The target was a thioredoxin-dependent peroxiredoxin from Syntrophus gentianae: MNKLKTGDQAPGFALADPFGKTITLDEFKGRKLLLYFYPKAGTSGCTRQTEAVRDAMIKLQENGVDAVGISPDSPAAQKKFSDKLQLTFPLLSDADHTVADAYGVWGEKALYGKKYFGIVRSAFLIGEDGRILAAWYKVSPGDTVPKALGILGIA

The starting binder was a nanobody (VHH): QVQLQESGGGLEQAGDSLRLSCAASGLTISGYNMGWFRQAPGKEREFVAYISYDGGSTYYTNSVKGRFTISRDNAKNTVYLQMNSLKPEDTAVYYCARSQQRIKLIGPQYFGYWGQGTQVTVSS

Co-folded model of the target and the binder:
């Protein structure tokens, strides 16, 4: 999959949240969106990344930025993760990794010398018009929020 | 201090009407989606009604459709719930809440600010 870059139209999506509500990219038009992909709900890196976004939500919201997380996890698994962390933003289920493919974040990974396919942890800042303002492939859990705030010029 | 304050609850008979108000202080409702939730004894807090930040979209749980109407007055920093044709099953503590995002979200965890609640009791 080709990586997205600044100026590209963000690929659309229509994915279930933990409450069964379908959330689409178009619903975010008129505000910026911090969209991040994580490999698996409940793991330590995914937890740290998600907690960082949760803890920044007031600052993001006050600066016109909504947030969404996407992973292949089922809506039920996403609900457990969301409830445990008391999240105030939706986690969406991309079970067939179609949206991950469109964003260029589904790729080859290695664990203990074995290769497999999965989510490469990534984040995107999407503008009010639905175009990519910044894309960060292979982003660390701790860099997700600072990189977004940096693009926005927010200390 | 930041506060959502519900008022207008009370004891009503089935078939009666009641209007709840939720006044915000220390935070604005302008630019934010607002919701009403309720919690009956021994049950989880459940979604009742939603109104978008600009008033252009409303959404209701099935059991209250056609009977309840949510509205907002951004200039008064207040949201309302008009409750017509009350039923005993409407008995609950009613909570007003402000969402964290502009998209339509109905899960209670998506609302970052909550009122203290007002009791509505409907006798048969």
């Amino acid at each position: 999959m080709n990586k997205l870059k600044t100026g590209d139209q963000a690929p659309g999506f229509a994915l279930a949240d933990p409450f069964g509500k379908t959330i689409t990219l178009d619903e975010f038009k008129g505000r910026k969106l911090l969209l991040y992909f994580y490999p698996k709900a409940g793991t330590s890196g995914c937890t740290r990344q998600t907690e960082a976004v949760r803890d920044a939500m007031i600052k993001l919201q006050e600066n016109g930025v909504d947030a969404v997380g996407i992973s292949p996890d089922s809506p039920a698994a996403q609900k457990k993760f969301s409830d445990k962390l008391q999240l105030t933003f939706p986690l969406l289920s991309d079970a067939d990794h179609t949206v991950a493919d469109a964003y260029g974040v589904w790729g080859e990974k290695a664990l203990y010398g074995k290769k497999y396919f999965g989510i490469v942890r990534s984040a995107f800042l999407i503008g009010e018009d639905g175009r990519i303002l910044a894309a960060w492939y292979k982003v660390s859990p701790g860099d997700t929020v600072p990189k977004a705030l940096g693009i926005l010029g927010i200390a | 201090q930041v506060q959502l304050q519900e008022s207008g609850g009370g004891l009503e008979q089935a078939g009666d009407s009641l209007r709840l108000s939720c006044a915000a202080s220390g935070l604005t409702i302008s630019g934010y989606n607002m919701g009403w939730f309720r919690q009956a004894p021994g049950k989880e807090r459940e979604f009742v009604a939603y109104i978008s930040y600009d008033g252009g979209s409303t959404y209701y749980t099935n059991s209250v459709k056609g009977r309840f109407t949510i509205s907002r007055d951004n200039a008064k920093n207040t949201v309302y719930l008009q409750m017509n044709s009350l039923k005993p099953e409407d008995t609950a503590v009613y909570y007003c809440a402000r969402s964290q995002q502009r998209i339509k979200l109905i899960g209670p965890q998506y609302f970052g600010y909550w009122g203290q609640g007002t009791q509505v009791t409907v006798s048969s």

The site centered on the target's Phe19, Thr88, Phe89 and Pro90, a largely nonpolar loop surface. The binder's CDR3 covered it with Leu105, Pro108, Gln109 and Tyr110, while Gln100, Arg102 and Ile103 reached the target's Gln61, Arg31, Glu27 and Phe28. Numbering is sequential along each chain, not by an antibody scheme.

All structures here were modeled, so every binding effect is a prediction rather than a measurement. Each mutant was built on the best design so far, called the template. Mutated residues are always the binder's, and the partners they contact are the target's.

If tested, Arg102 to Glu with Tyr110 to Phe was expected to come out far behind the template. Arg102 had rested against Arg31 despite their shared positive charge, and Tyr110 had covered Phe19 and Thr88 through Pro90. Reversing the charge looked sensible on paper, but the mutant had no reliable pose, and neither mutation could be singled out.

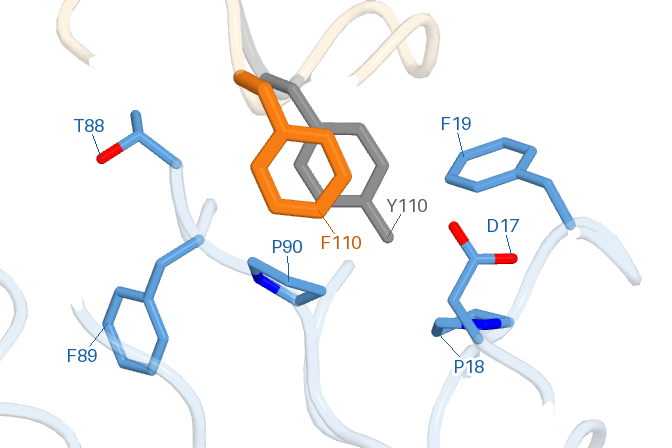
Tyr110 to Phe, overlaid on the template's pose near Phe19, Thr88, Phe89 and Pro90, with the old side chain gray, the new one orange and target residues blue. Here and below, any dashes link polar atoms that lie close in one sampled model; the description keeps to bonds found in a majority of the models.

Carrying Tyr53 to Trp and Gln100 to Leu, the binder was predicted to be much weaker. Tyr53, in CDR2, had no steady partner, and Gln100 had bonded to Gln61 through its backbone, which leucine could also do. The old contacts did not explain why the model could no longer place this binder.

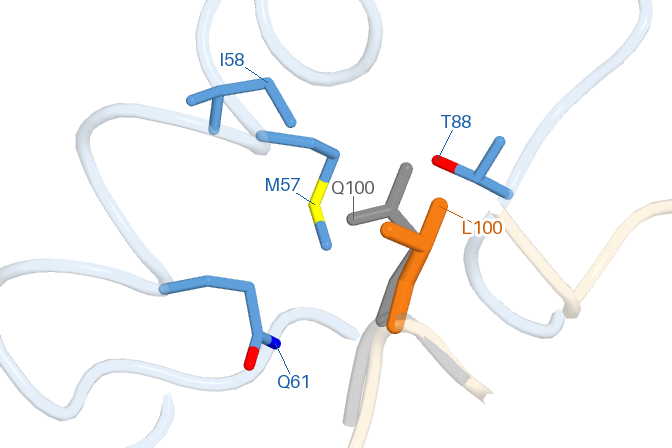
Gln100 to Leu beside Met57, Ile58, Gln61 and Thr88.

The computed binding call for Arg102 to Asn with Lys104 to Arg was a large loss. Lys104 had only grazed Lys21, Ile23 and Glu27. Asparagine removed the like charge facing Arg31, but also the long side chain that had lain against it. No dependable complex emerged.

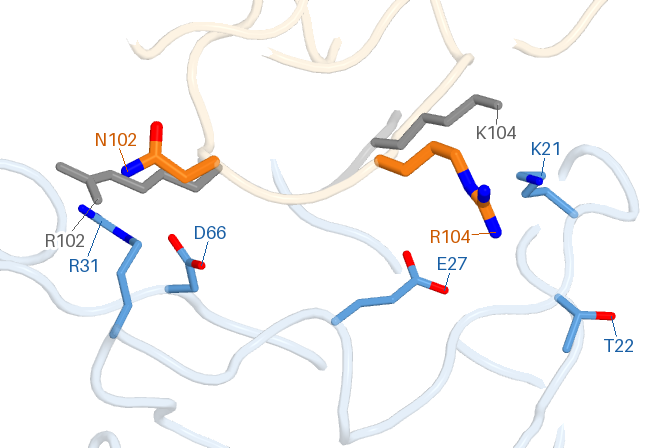
Arg102 to Asn and Lys104 to Arg near Lys21, Glu27 and Arg31.

Ile103 to Gln with Leu105 to Phe was expected to fall far behind. Ile103 had leaned on Glu27 and Phe28, and Leu105 on Pro90. Added polarity at one contact or added bulk at the other may have spoiled the fit, but the pose was too uncertain to say.

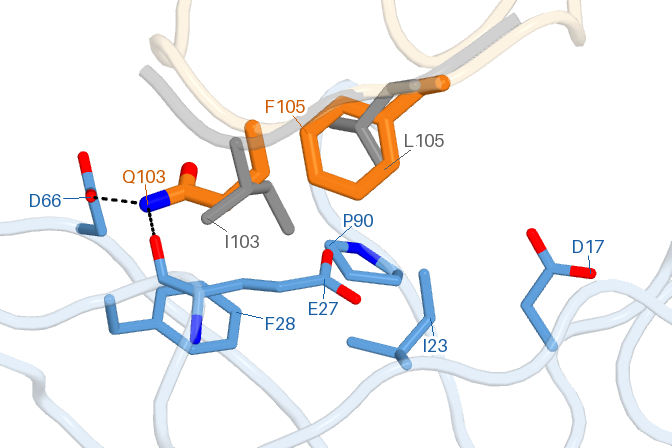
Ile103 to Gln and Leu105 to Phe near Glu27, Phe28 and Pro90.

With Tyr32 to Ser and Gly107 to Ala, the binder was predicted to be stronger. Position 32, in CDR1, had no steady partner either way. Gly107 had only brushed Phe19, whereas alanine's methyl group settled against the ring, a plausible source of the gain. Pro108 left Phe19, while Gln101 picked up Phe89 and Leu105 picked up Lys21. Both mutations entered the template.

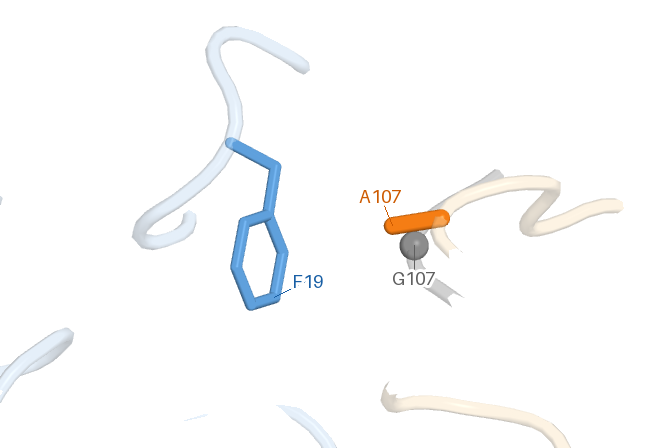
Gly107 to Ala beside Phe19.

The modeled call for Arg98 to Tyr, Gln101 to Asn and Ile103 to Met was a large loss. Arg98 had just reached Gln61, Gln101 had lain against Phe89 and Pro90, and Ile103 against Ile23, Glu27 and Phe28. Asparagine shortened one contacting side chain and methionine made another more flexible, but without a credible pose the cause stayed open.

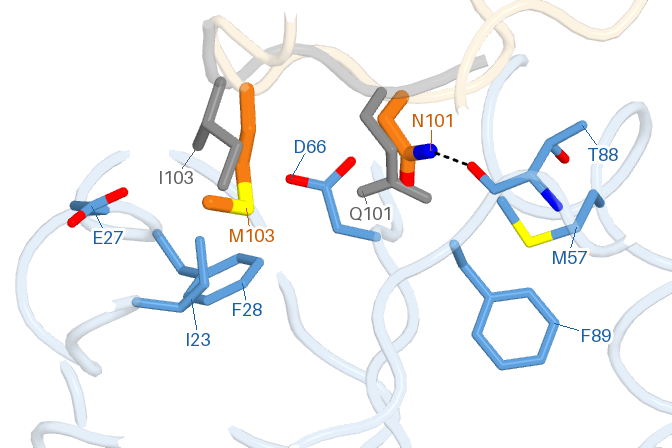
Gln101 to Asn and Ile103 to Met near Ile23, Phe28 and Phe89.

If tested, Leu105 to Tyr with Gly112 to Glu was expected to trail the template. The binder docked differently, with Tyr105 trading leucine's hold on Lys21 and Pro90 for a hydrogen bond to Asp17 and contact with Thr88 through Pro90. Tyr110 had held those partners in the template, so the new ring may have competed for its place. Glu112 had no steady partner, where glycine had grazed Thr88.

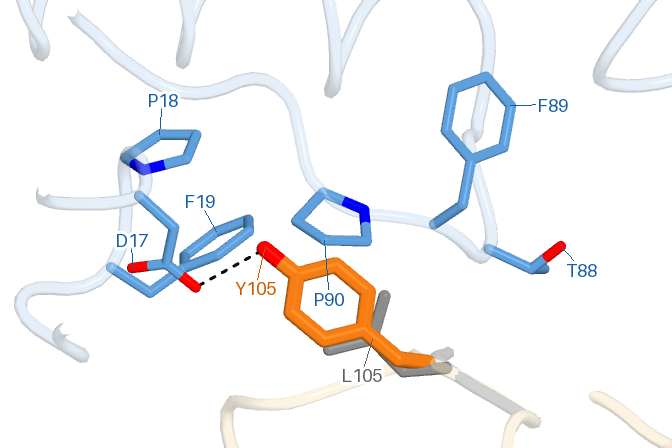
Leu105 to Tyr near Asp17, Thr88, Phe89 and Pro90, with the old binder overlaid on the new pose.

Carrying Gln109 to Ile and Tyr110 to Thr, the binder was predicted to be far weaker. Both original residues had touched Phe19, and Tyr110 had also spanned Thr88 through Pro90 and bonded to Asp17. Threonine retained a hydroxyl but probably lacked the ring's reach and breadth. No clear pose was found.

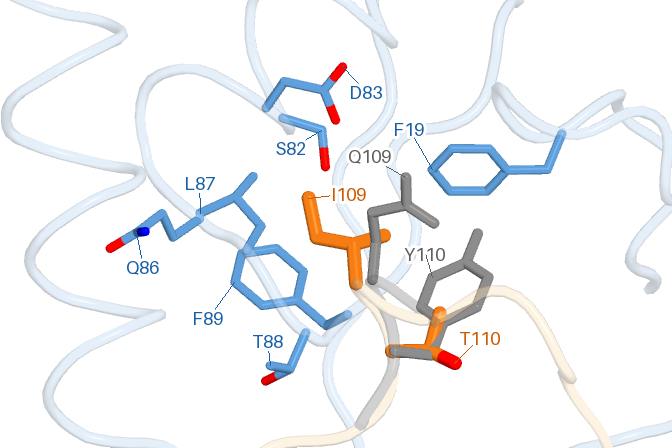
Gln109 to Ile and Tyr110 to Thr, overlaid on the template's pose near Phe19, Thr88 and Phe89.

The computed call for Gly31 to Phe with Arg102 to Lys was a large loss. The binder's Gly31, in CDR1, had skimmed Gln61, so a ring there may have crowded the interface. Lysine kept the charge facing the target's Arg31 but lacked arginine's flat guanidinium group. The model could not settle on a placement.

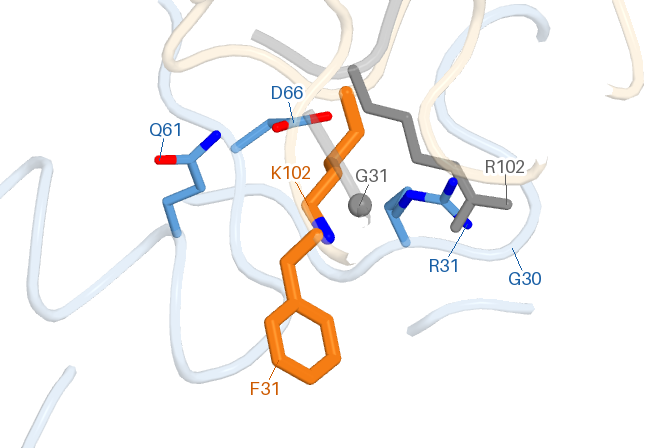
Gly31 to Phe and Arg102 to Lys near the target's Arg31, Gln61 and Asp66.

Gln109 to Ile with Tyr110 to Val was expected to land far behind. Valine offered neither a broad face for the Phe19 surface nor a hydroxyl for Asp17, and the pose was again unreliable. Because Ile109 accompanied both threonine and valine, it could also have been responsible.

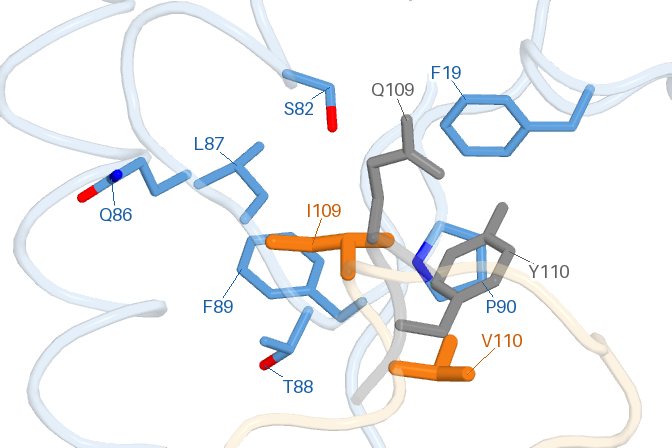
Gln109 to Ile and Tyr110 to Val, overlaid on the template's pose near Phe19, Phe89 and Pro90.

With Gln101 to Leu and Gly112 to Phe, the binder was predicted to be much weaker. Leucine removed the amide from the side chain lying on Phe89 and Pro90, and phenylalanine put a rigid ring where glycine had grazed Thr88. Either might have disrupted the fit, and no trustworthy complex remained to inspect.

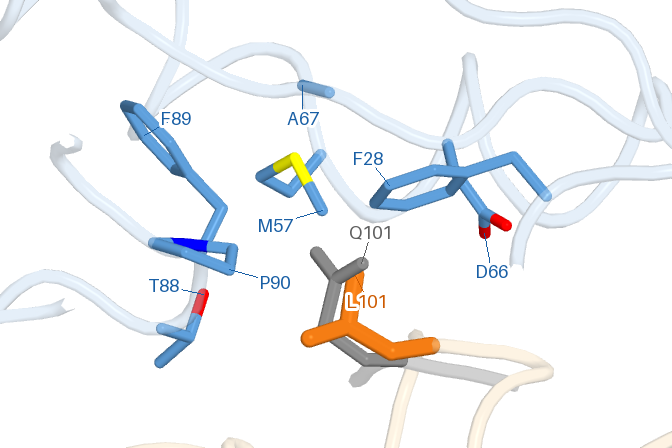
Gln101 to Leu near Asp66, Ala67, Phe89 and Pro90.

The modeled call for Ser99 to Leu with Leu105 to Glu was a loss. Leu99 gave up serine's faint contact with Gln61. Glu105 kept Lys21 but left Pro90 and brought its negative charge near Asp17, a likely penalty. Ile103 also lost Glu27. New contacts from Gln101 to Asp66 and the Ala67 backbone, and from Gln109 to Ser82, evidently did not compensate.

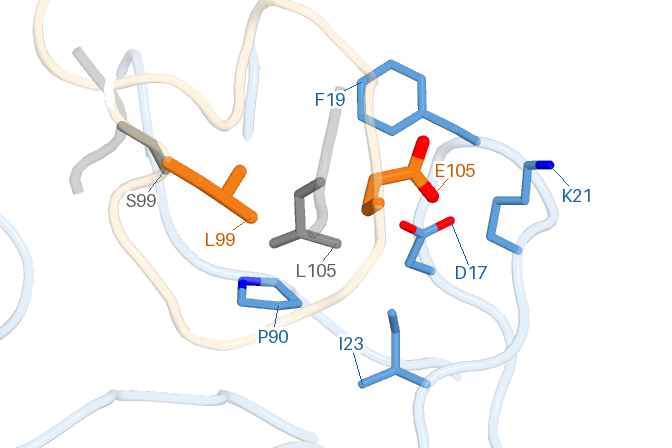
Ser99 to Leu and Leu105 to Glu, shown with Asp17, Lys21 and Pro90.

If tested, Ile103 to Gln with Tyr110 to Phe was expected to come out behind. In an altered pose, Gln103 left Ile23, Glu27 and Phe28 for Phe19 and a hydrogen bond to Ser82. Phe110 lay on Phe28 and Pro90, without tyrosine's bond to Asp17. Nonpolar contact at 103 and the hydroxyl at 110 may both have helped hold the earlier arrangement.

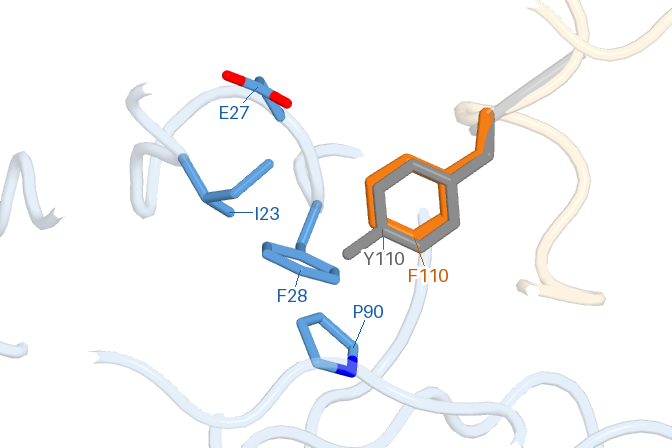
Tyr110 to Phe near Phe28 and Pro90, with the old binder overlaid on the new pose.

Carrying Arg102 to Lys and Phe111 to His, the binder was predicted to be far weaker, and its placement was uncertain. Phe111 had only brushed Thr88, though it may have supported the loop. Glutamate, asparagine and lysine at 102 had now all accompanied large losses, suggesting that arginine's shape against Arg31 mattered more than the repulsion, although none was tried alone.

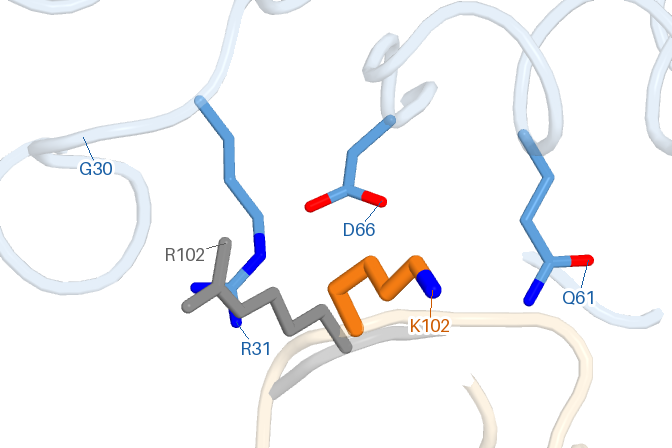
Arg102 to Lys near Arg31, Gln61 and Asp66.

The computed call for Gln100 to Leu with Gly112 to Leu was a gain. Gln100 had by then only skimmed Met57, Ile58, Gln61 and Thr88, whereas leucine pressed against Met57 and bonded to Gln61 through its backbone. Leu112 went beyond glycine's light touch to cover Ile58 and Thr88, and Gln109 gained a bond to the Ser82 backbone. The leucines probably buried nonpolar surface on the Met57 helix. Leu100 had fared badly alongside Trp53 in the starting design, so its value seemed to depend on context. Both mutations were carried forward.

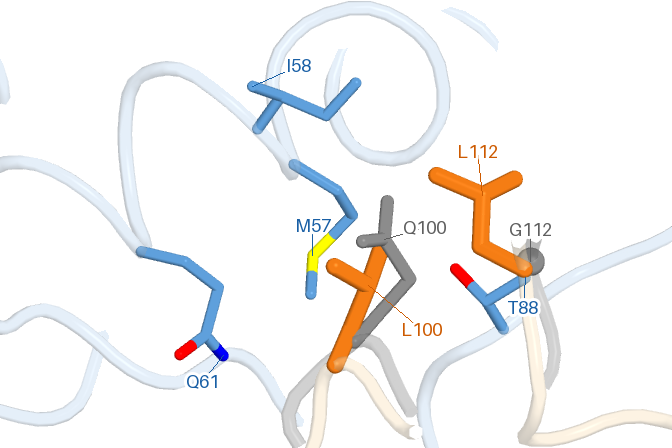
Gln100 to Leu and Gly112 to Leu beside Met57, Ile58, Gln61 and Thr88.

Ile29 to Val, Tyr53 to Trp and Ser99 to Gly together were expected to come out ahead. None of these positions had a steady partner before or after, so direct contacts did not explain the result. Gln101 traded a hydrogen bond to the Thr88 backbone for one to the Ala67 backbone and settled against Asp66 and Pro90, perhaps because glycine let CDR3 adjust. All three joined the template.

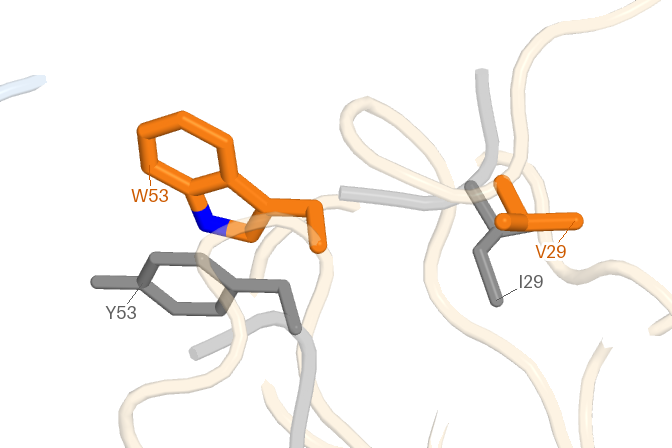
Ile29 to Val and Tyr53 to Trp, with no target residue close enough to draw.

With Ile103 to Val and Ala107 to Pro, the binder was predicted to be weaker. The shorter Val103 kept Glu27 and Phe28 and bonded to Asp66 through its backbone, but lost Ile23. Pro107 touched Phe19 as alanine had, while Leu105 lost Lys21. Reduced reach or a stiffer loop may have loosened this edge of the interface.

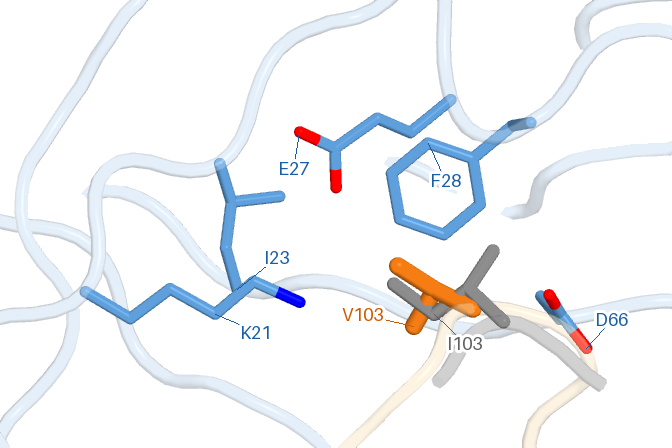
Ile103 to Val near Ile23, Glu27, Phe28 and Asp66.

The modeled call for Ile103 to Val with Tyr110 to Met was a large loss, with no reliable pose. Methionine could supply neither tyrosine's flat face against Phe19 and Thr88 through Pro90 nor its hydroxyl for Asp17. Val103 had retained a pose alongside Pro107, which made Met110 the likelier cause.

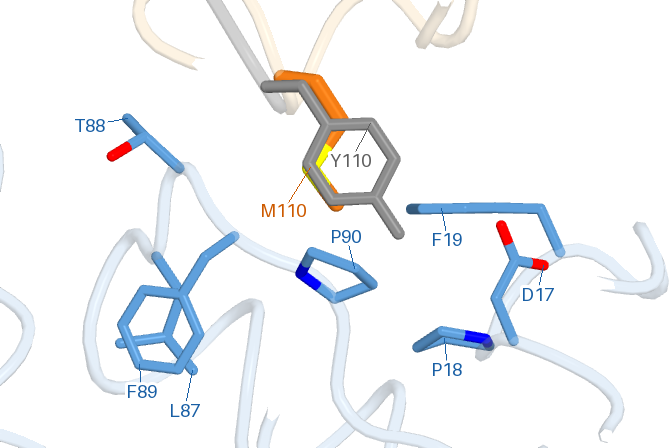
Tyr110 to Met near Asp17, Phe19, Phe89 and Pro90.

The best design carried Val29, Ser32, Trp53, Gly99, Leu100, Ala107 and Leu112. It was predicted to bind far better than the start, with moderate confidence in its interface: QVQLQESGGGLEQAGDSLRLSCAASGLTVSGSNMGWFRQAPGKEREFVAYISWDGGSTYYTNSVKGRFTISRDNAKNTVYLQMNSLKPEDTAVYYCARGLQRIKLIAPQYFLYWGQGTQVTVSS

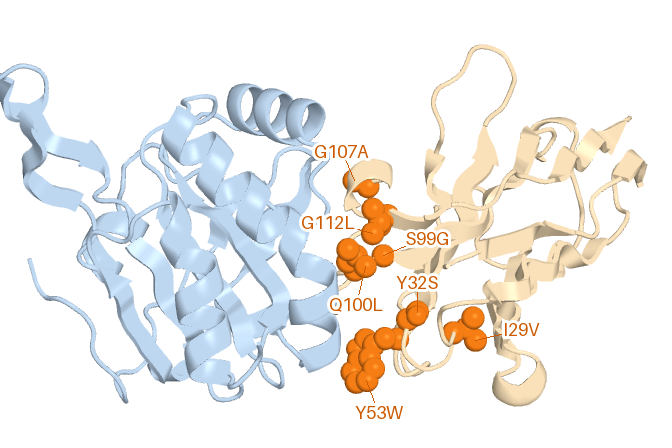
The whole final complex, with the target pale blue, the binder pale orange and side chains that differ from the start as orange spheres.

The predictions favored an interface carried by CDR3 and anchored by tyrosine at 110, its ring over the target's Phe19, Thr88, Phe89 and Pro90 and its hydroxyl toward Asp17. Around it, they favored aliphatic side chains: isoleucine at 103 for Ile23, Glu27 and Phe28, leucine at 105 for Lys21 and Pro90, a small alanine at 107 for Phe19, and leucines at 100 and 112 for Met57, Ile58 and Thr88. They also favored keeping Gln101, which bridged Phe89, Pro90 and Asp66 while bonding to the Ala67 backbone, Gln109 on Phe19, and Arg102 against Arg31 despite the like charge.

The predictions argued against replacing Tyr110 or Arg102, shortening Ile103 or making it polar, placing an acid near the target's Asp17, and putting aromatic rings at 105 or 112. Because every mutation came with at least one other, these preferences were inferences from combinations.